Shaping a minibinder for a patch of loops and arginines

How does a small helical protein hold on to a surface that is greasy in one place and charged in the next? The site here, on a Paenibacillus protein annotated as the C-terminal domain of the RNA polymerase alpha chain, mixes isoleucines and alanines with histidines, arginines and exposed loop backbone. Covering the nonpolar groups means pushing water aside, and any polar group buried along the way needs a new partner.

The target sequence: MSEHTIIPLTISHSLIAAEWDSERNKKLTPDDVHAASHRRAWWVCQYGHVEFNPVRIRVRDIGCAACKSARWKKEMAERIKLRHELEGTFKDLEYHPEMSLKEIFKVTTPMEGSLDDLINKKVEARIYNCLLRARLDTVDEILELNYEELCRVRNLGDLSIRRLYEVLKDYASKNADSLSSES

The starting binder, 71 residues long: SKYTDLELQYNAGEYADPLDELLEQGKPEFTLEEIREQFPGLTDEQIEFLNALFKLVYPYYKKEQEEEAAQ

Every structure here is a model, and every gain, loss or tie is a computed estimate, with nothing measured.

The binder starts out touching the target mainly through its first and third helices. Gln9, Leu56 and Tyr60 gather around target Ile6, while Asp17, Asp20 and Glu67 form salt bridges with target Arg60, Arg56 and Arg39, respectively. A script picks the edits, and each mutant is built from and compared with the current lead, the best design up to that point.

The first mutant combines Tyr10Arg and Asn11His in the first helix, and it ranks better. Binder position 10 keeps its backbone hydrogen bond to target His13, and the arginine adds packing against target Ser12. Position 11 has no steady contact before or after. The flexible arginine may settle against the surface more easily than a ring, though the two edits are not tested apart. Both go into the current lead.

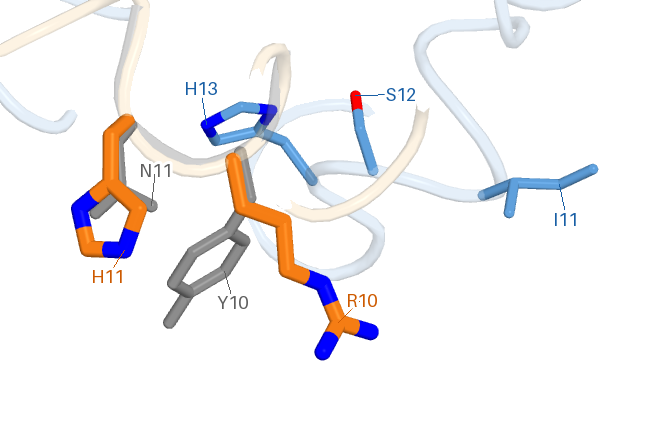
Tyr10Arg and Asn11His near target Ile11, Ser12 and His13, with old side chains in gray, new ones in orange and target residues in blue. Only one of the repeated predictions is pictured each time, with dashes for its possible hydrogen bonds; the description keeps to bonds found in a majority of the models.

Leu6Arg with Ala12Arg is computed to be strongly unfavorable. In the lead, Leu6 rests on target Ser12 and Ala12 on target Ala35. The mutant cannot be placed reliably on the target, so its contacts are unknown. Long, charged side chains plausibly crowd these nonpolar contacts, and the edits are dropped.

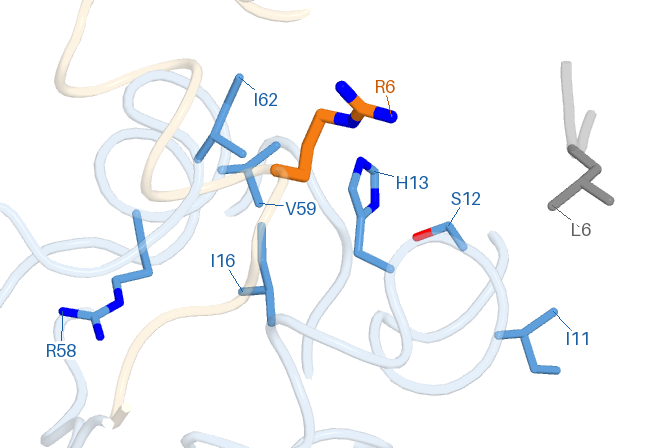
Leu6Arg, overlaid on the lead's pose, near target Ile11, Ser12, His13 and Val59.

Next come Leu19Ile, Asp20Asn and Leu56Met, which together rank far worse. Leu19 only grazes target Ala36, and Leu56 lies against target His4 and Ile6. Asp20 hydrogen-bonds to target His38 and pairs with target Arg56. Asparagine has nearly the same shape but no charge, making the salt bridge a likely casualty, although no dependable pose emerges to confirm it.

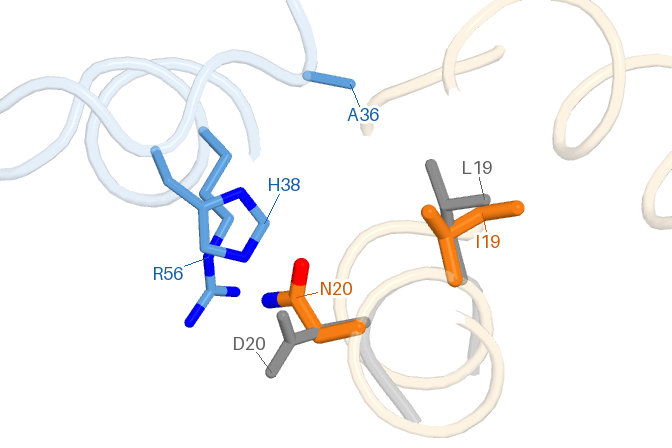
Asp20Asn and Leu19Ile, overlaid on the lead's pose, with target Ala36, His38 and Arg56.

A mutant carrying Arg10Lys, Ala12Ser and Lys27Arg also ranks far worse, and its placement is uncertain. Arg10 had packed against target Ser12 and Ala12 against target Ala35, while Lys27 sits in a loop with no lasting contact. These swaps look mild, and the contacts do not explain so large a drop.

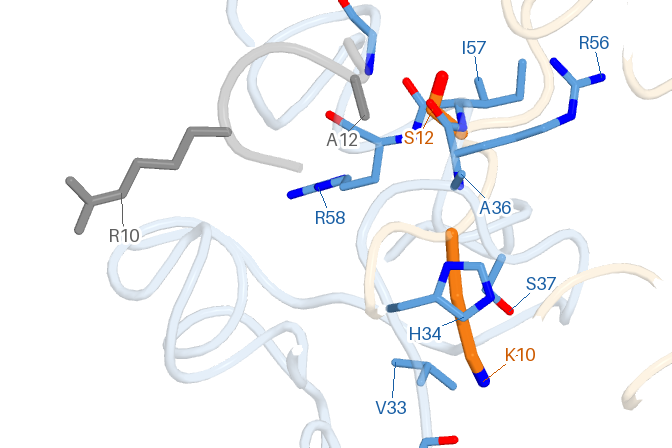
Arg10Lys and Ala12Ser in an overlay on the lead's pose, with target residues including His34, Ala36, Arg56 and Arg60.

The combination of Gln9Met, Ala52Gly and Gln65Met is computed to be favorable. Gln9 had packed on target Ile6 and Ile7 and hydrogen-bonded to the Ile7 backbone. Methionine gives up that bond but keeps the packing and extends it to target His34 and Ala35. In the third helix, Met65 reaches target His38, where glutamine made no steady contact, and position 52 stays clear of the target.

Broader nonpolar coverage seems to outweigh the losses, which also include Asp5's contacts with target Thr5 and Leu56's with target His4. All three edits join the current lead.

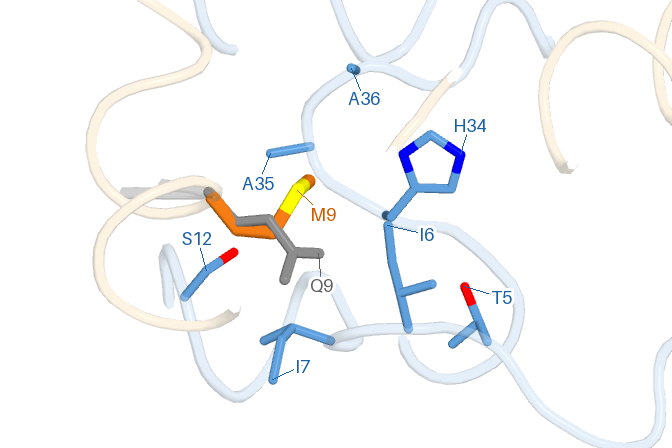
Gln9Met among target Ile6, Ile7, His34 and Ala35.

With Ala16Val and Met65Ala, the design ranks about the same. Valine keeps alanine's contact with target Arg60 and adds target Arg56, but trimming Met65 removes its packing on target His38. Binder Leu6 and Ala12 also slip off target Ser12 and Ala35. Gains and losses may cancel, and the lead is unchanged.

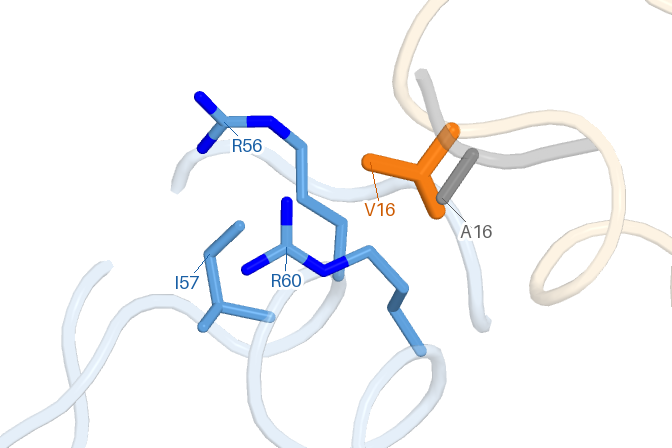
Ala16Val beside target Arg56, Ile57 and Arg60.

Leu19Phe plus Leu23Asn ranks far worse. These first-helix leucines merely brush target Ala36 and His38, and the mutant has no trustworthy pose. Such light contacts explain little; a bulky ring and a polar amide might instead upset the binder's own packing.

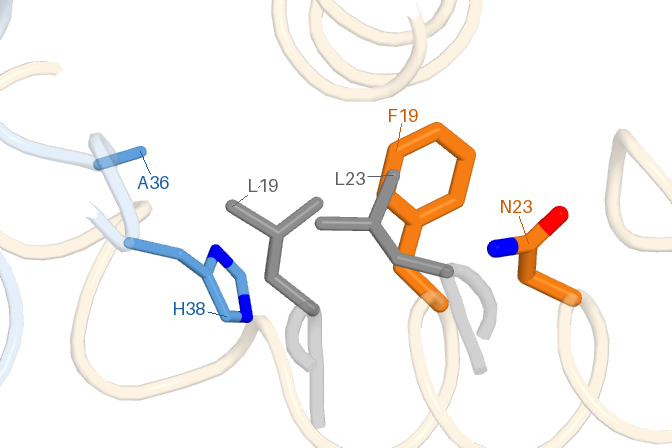
Leu19Phe and Leu23Asn, overlaid on the lead's pose, near target Ala36 and His38.

Asp5Ile, Gly13Tyr and Tyr60Gln are computed to be highly unfavorable as a set, leaving the binding mode unresolved. In the lead, Asp5 touches target Ile7, Gly13 skims target Val59 and Arg60, and Tyr60 covers target Ile6. There may be no room for a ring where glycine sits, and glutamine offers the isoleucine much less nonpolar surface than tyrosine does.

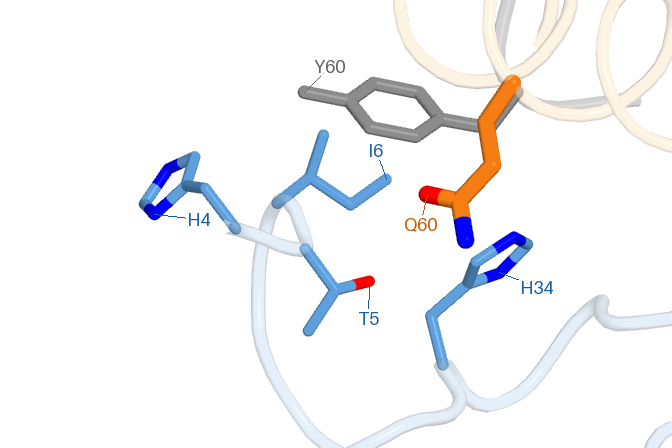
Tyr60Gln, overlaid on the lead's pose, with target His4, Thr5, Ile6 and His34.

The mutant with Met9Glu, Ala16Phe and Tyr60Asp ranks far worse and finds no convincing position on the target. Met9 and Tyr60 both pack against target Ile6, so these edits would bring two carboxylates to a greasy patch, where shedding water is costly. Phenylalanine also adds bulk where Ala16 meets target Arg60, and its share of the effect is unknown.

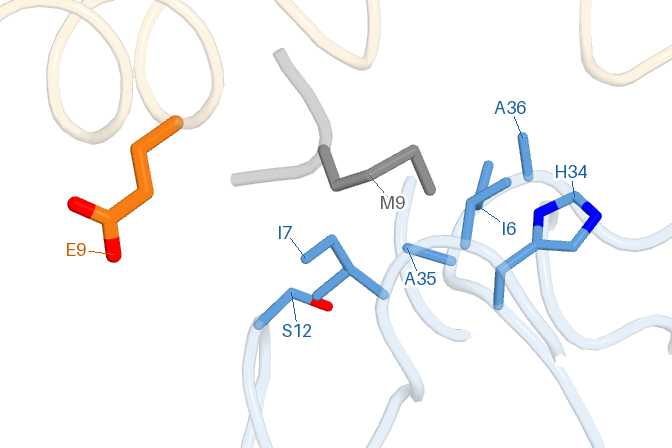
Met9Glu in an overlay on the lead's pose, near target Ile6, Ile7, His34 and Ala35.

Combining Leu19His, Leu56Ile and Glu64Asp is computed to be very unfavorable. Leu19 lies at the fringe near target Ala36, Leu56 packs on target Ile6, and Glu64 hydrogen-bonds to target Ser37 and the backbone of His38. Aspartate has less reach and isoleucine branches differently, but with no reliable model of the complex, the cause stays open.

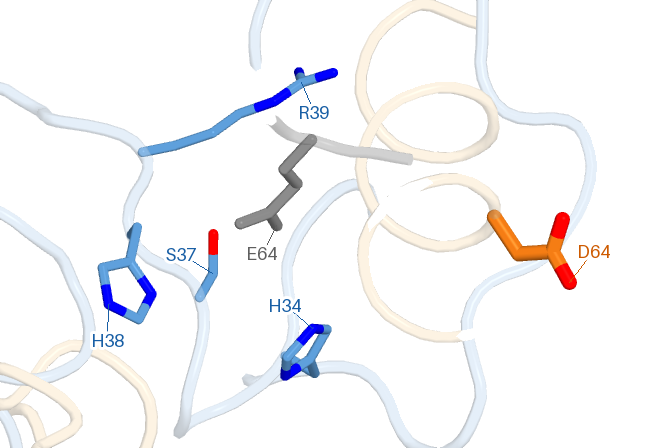
Glu64Asp, overlaid on the lead's pose, beside target Ser37, His38 and Arg39.

Leu6Thr, Tyr60Asn and Tyr61Leu give a mutant that ranks far worse and cannot be positioned with confidence. The original side chains pack on target Ser12, Ile6 and His38, respectively. Each replacement is smaller, so the binder probably loses surface in several places at once, including both neighboring rings of its third helix.

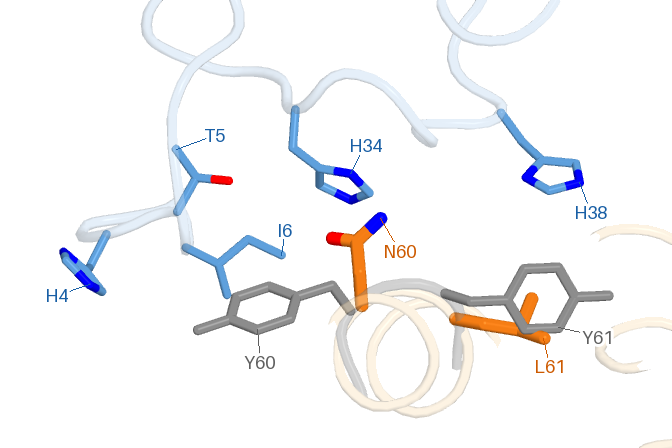
Tyr60Asn and Tyr61Leu, overlaid on the lead's pose, with target Ile6, His34 and His38.

Ala16Val returns alongside Glu21Lys and Asn51Gln, and this mutant ranks better. Valine again widens the contact from target Arg60 to include Arg56, plausibly suiting the hydrocarbon stems of those arginines. Binder Glu64 gains packing on target Arg39, while Leu6 and Ala12 again loosen from target Ser12 and Ala35.

Positions 21 and 51 make no steady contact in either form. Keeping Met65 may be what separates this result from the earlier tie, though those two edits could contribute indirectly. All three edits pass into the current lead.

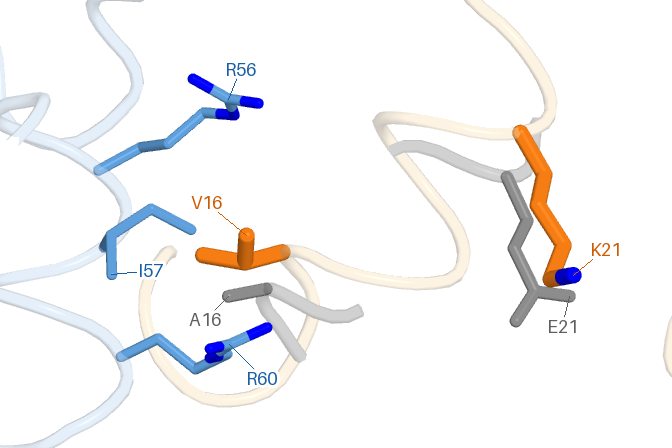
Ala16Val and Glu21Lys, with target Arg56, Ile57 and Arg60.

The trio Leu6Ile, Tyr60Asn and Glu64Ile is computed to be strongly unfavorable, with no credible pose. Leu6 is by now only lightly engaged, around target Ile7 and Ser12. Tyr60, however, both packs on target Ile6 and hydrogen-bonds to the backbone of target His4 and Ile6. Asparagine is probably too short to do the same, and an isoleucine side chain cannot replace Glu64's hydrogen bonds to target Ser37 and His38.

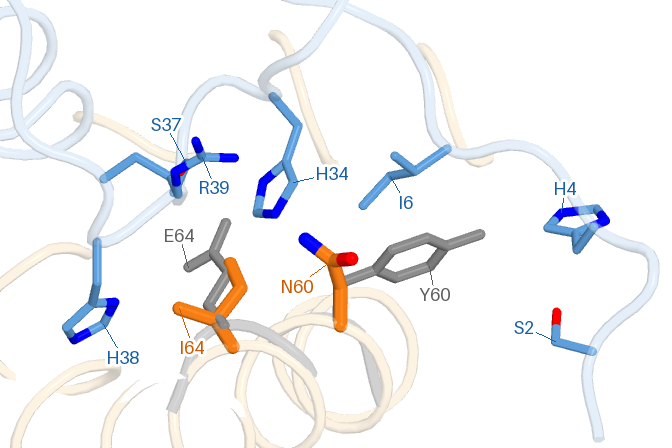
Tyr60Asn and Glu64Ile, overlaid on the lead's pose, near target His4, Ile6, Ser37 and His38.

Ala12Met, Asp20Asn and Glu67Leu together rank far worse, and the mutant's placement is again doubtful. Ala12 and Glu67 make only glancing contact with target Ala35 and Arg39. Removing the charge that faces target Arg56 is a recurring suspect, but methionine could also crowd position 12.

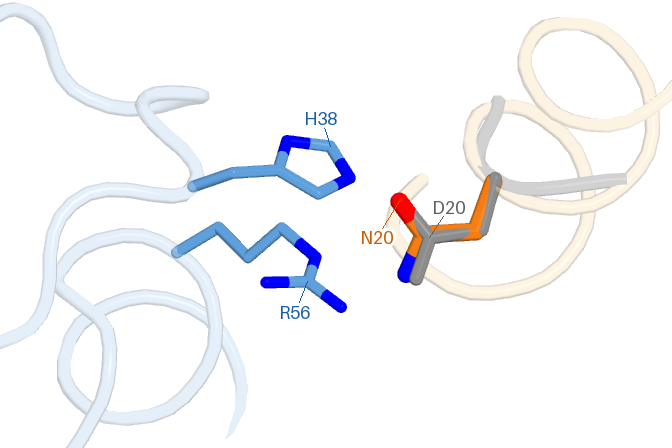
Asp20Asn in an overlay on the lead's pose, with target His38 and Arg56.

Val16Phe with Asp17Met and Glu64Asp ranks far worse. Here the new contacts can be read. Phenylalanine spreads beyond the target arginines to Ala36 and Val59, and Leu6 regains target Ser12. But Met17 loses the salt bridge to target Arg60, and the unedited Asp20 loses its hydrogen bond to target His38 and its packing on Arg56.

Asp64 still holds target Ser37 and Arg39 but no longer reaches the His38 backbone. The extra packing apparently cannot repay these polar losses.

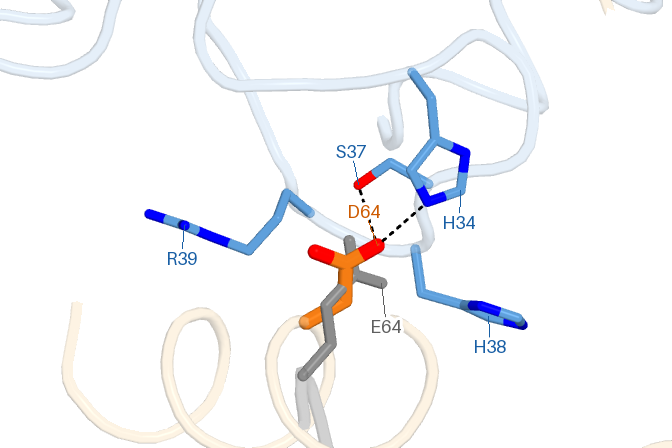
Glu64Asp next to target His34, Ser37, His38 and Arg39.

A mutant with Asp5Asn, Tyr60His and Met65His is computed to be very unfavorable and has no well-defined pose. In the lead, Asp5 hydrogen-bonds to target His4, Tyr60 engages the same loop, and Met65 leans on target His38. Histidine keeps a ring at position 60, but it may be too short and polar to cover target Ile6 and reach the backbone.

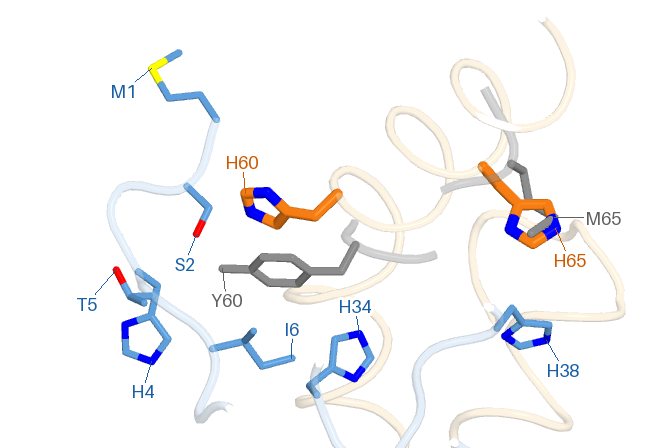
Tyr60His and Met65His, overlaid on the lead's pose, with target His4, Ile6, His34 and His38.

Glu64Asn paired with Glu68Tyr ranks far worse, without a dependable pose. Glu68 has no steady target contact, which points tentatively to position 64. Asparagine lacks both the length and the charge that glutamate brings to the target loop from Ser37 to Arg39.

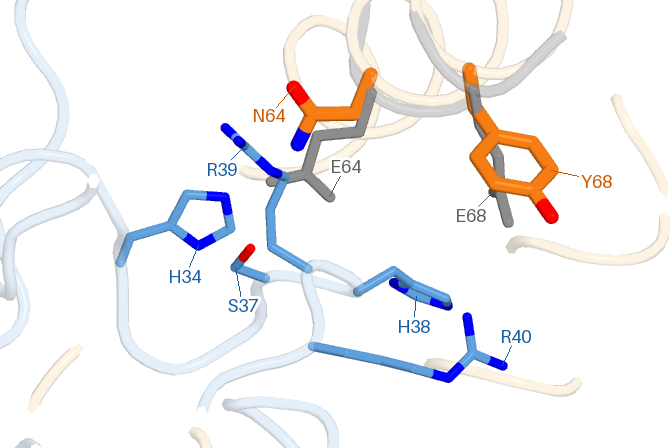
Glu64Asn and Glu68Tyr, overlaid on the lead's pose, near target Ser37, His38, Arg39 and Arg40.

Asp20Glu, Met65Ala and Glu67Asp are computed to be strongly unfavorable. The binder shifts on the target, and none of the edited positions keeps a steady contact. Position 20 leaves target His38 and Arg56, position 65 leaves His38, and position 67 loses its faint touch on Arg39. Tyr60 also drops its hydrogen bond to the target His4 backbone. Since Met65Ala appeared earlier in a tie and Glu67 was marginal, the longer acid at position 20 is the likeliest cause.

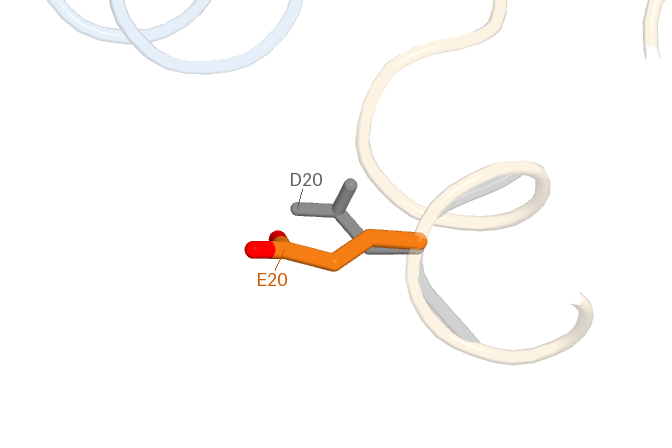
Asp20Glu with the lead overlaid on the mutant's pose, where no target residue is near enough to draw.

The best design overall is the lead that acquired Ala16Val, Glu21Lys and Asn51Gln, on top of Tyr10Arg, Asn11His, Gln9Met, Ala52Gly and Gln65Met. It ranks far better than the start, and its interface is predicted with confidence.

Its sequence: SKYTDLELMRHAGEYVDPLDKLLEQGKPEFTLEEIREQFPGLTDEQIEFLQGLFKLVYPYYKKEMEEEAAQ

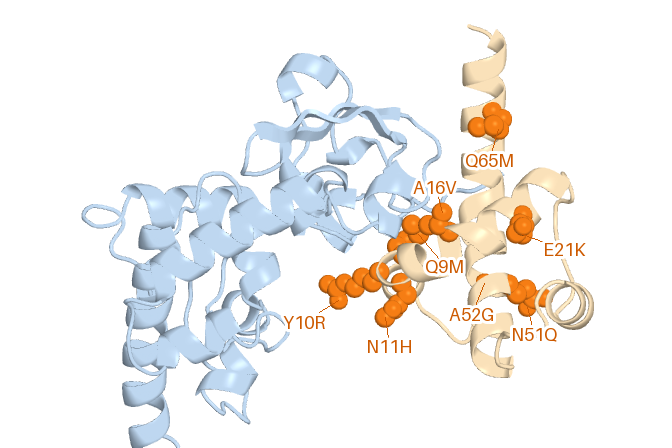
The whole final complex, with the target in pale blue, the binder in pale orange and side chains that differ from the start as orange spheres.

The predictions favor nonpolar cover for target Ile6, Ile7, His34 and Ala36, supplied by binder Met9, Leu56, Val57 and Tyr60, with the tyrosine also bonding to loop backbone. Tyr61 and Met65 pack on target His38, a compact Val16 meets target Arg56 and Arg60, and Arg10 lies along target Ser12. Acids of the appropriate length complete the interface: Asp17 for target Arg60, Asp20 for Arg56 and His38, Glu64 for the Ser37 to Arg39 loop, and Asp5 for His4.

Because the edits always come in groups, each preference is an inference. The predictions argue against neutralizing those acids, resizing Asp20 or Glu64, swapping Tyr60 for a smaller polar residue, putting charge at position 9, or enlarging Ala12 and Gly13. They favor modest additions of packing that leave the salt bridges to target Arg56 and Arg60 intact.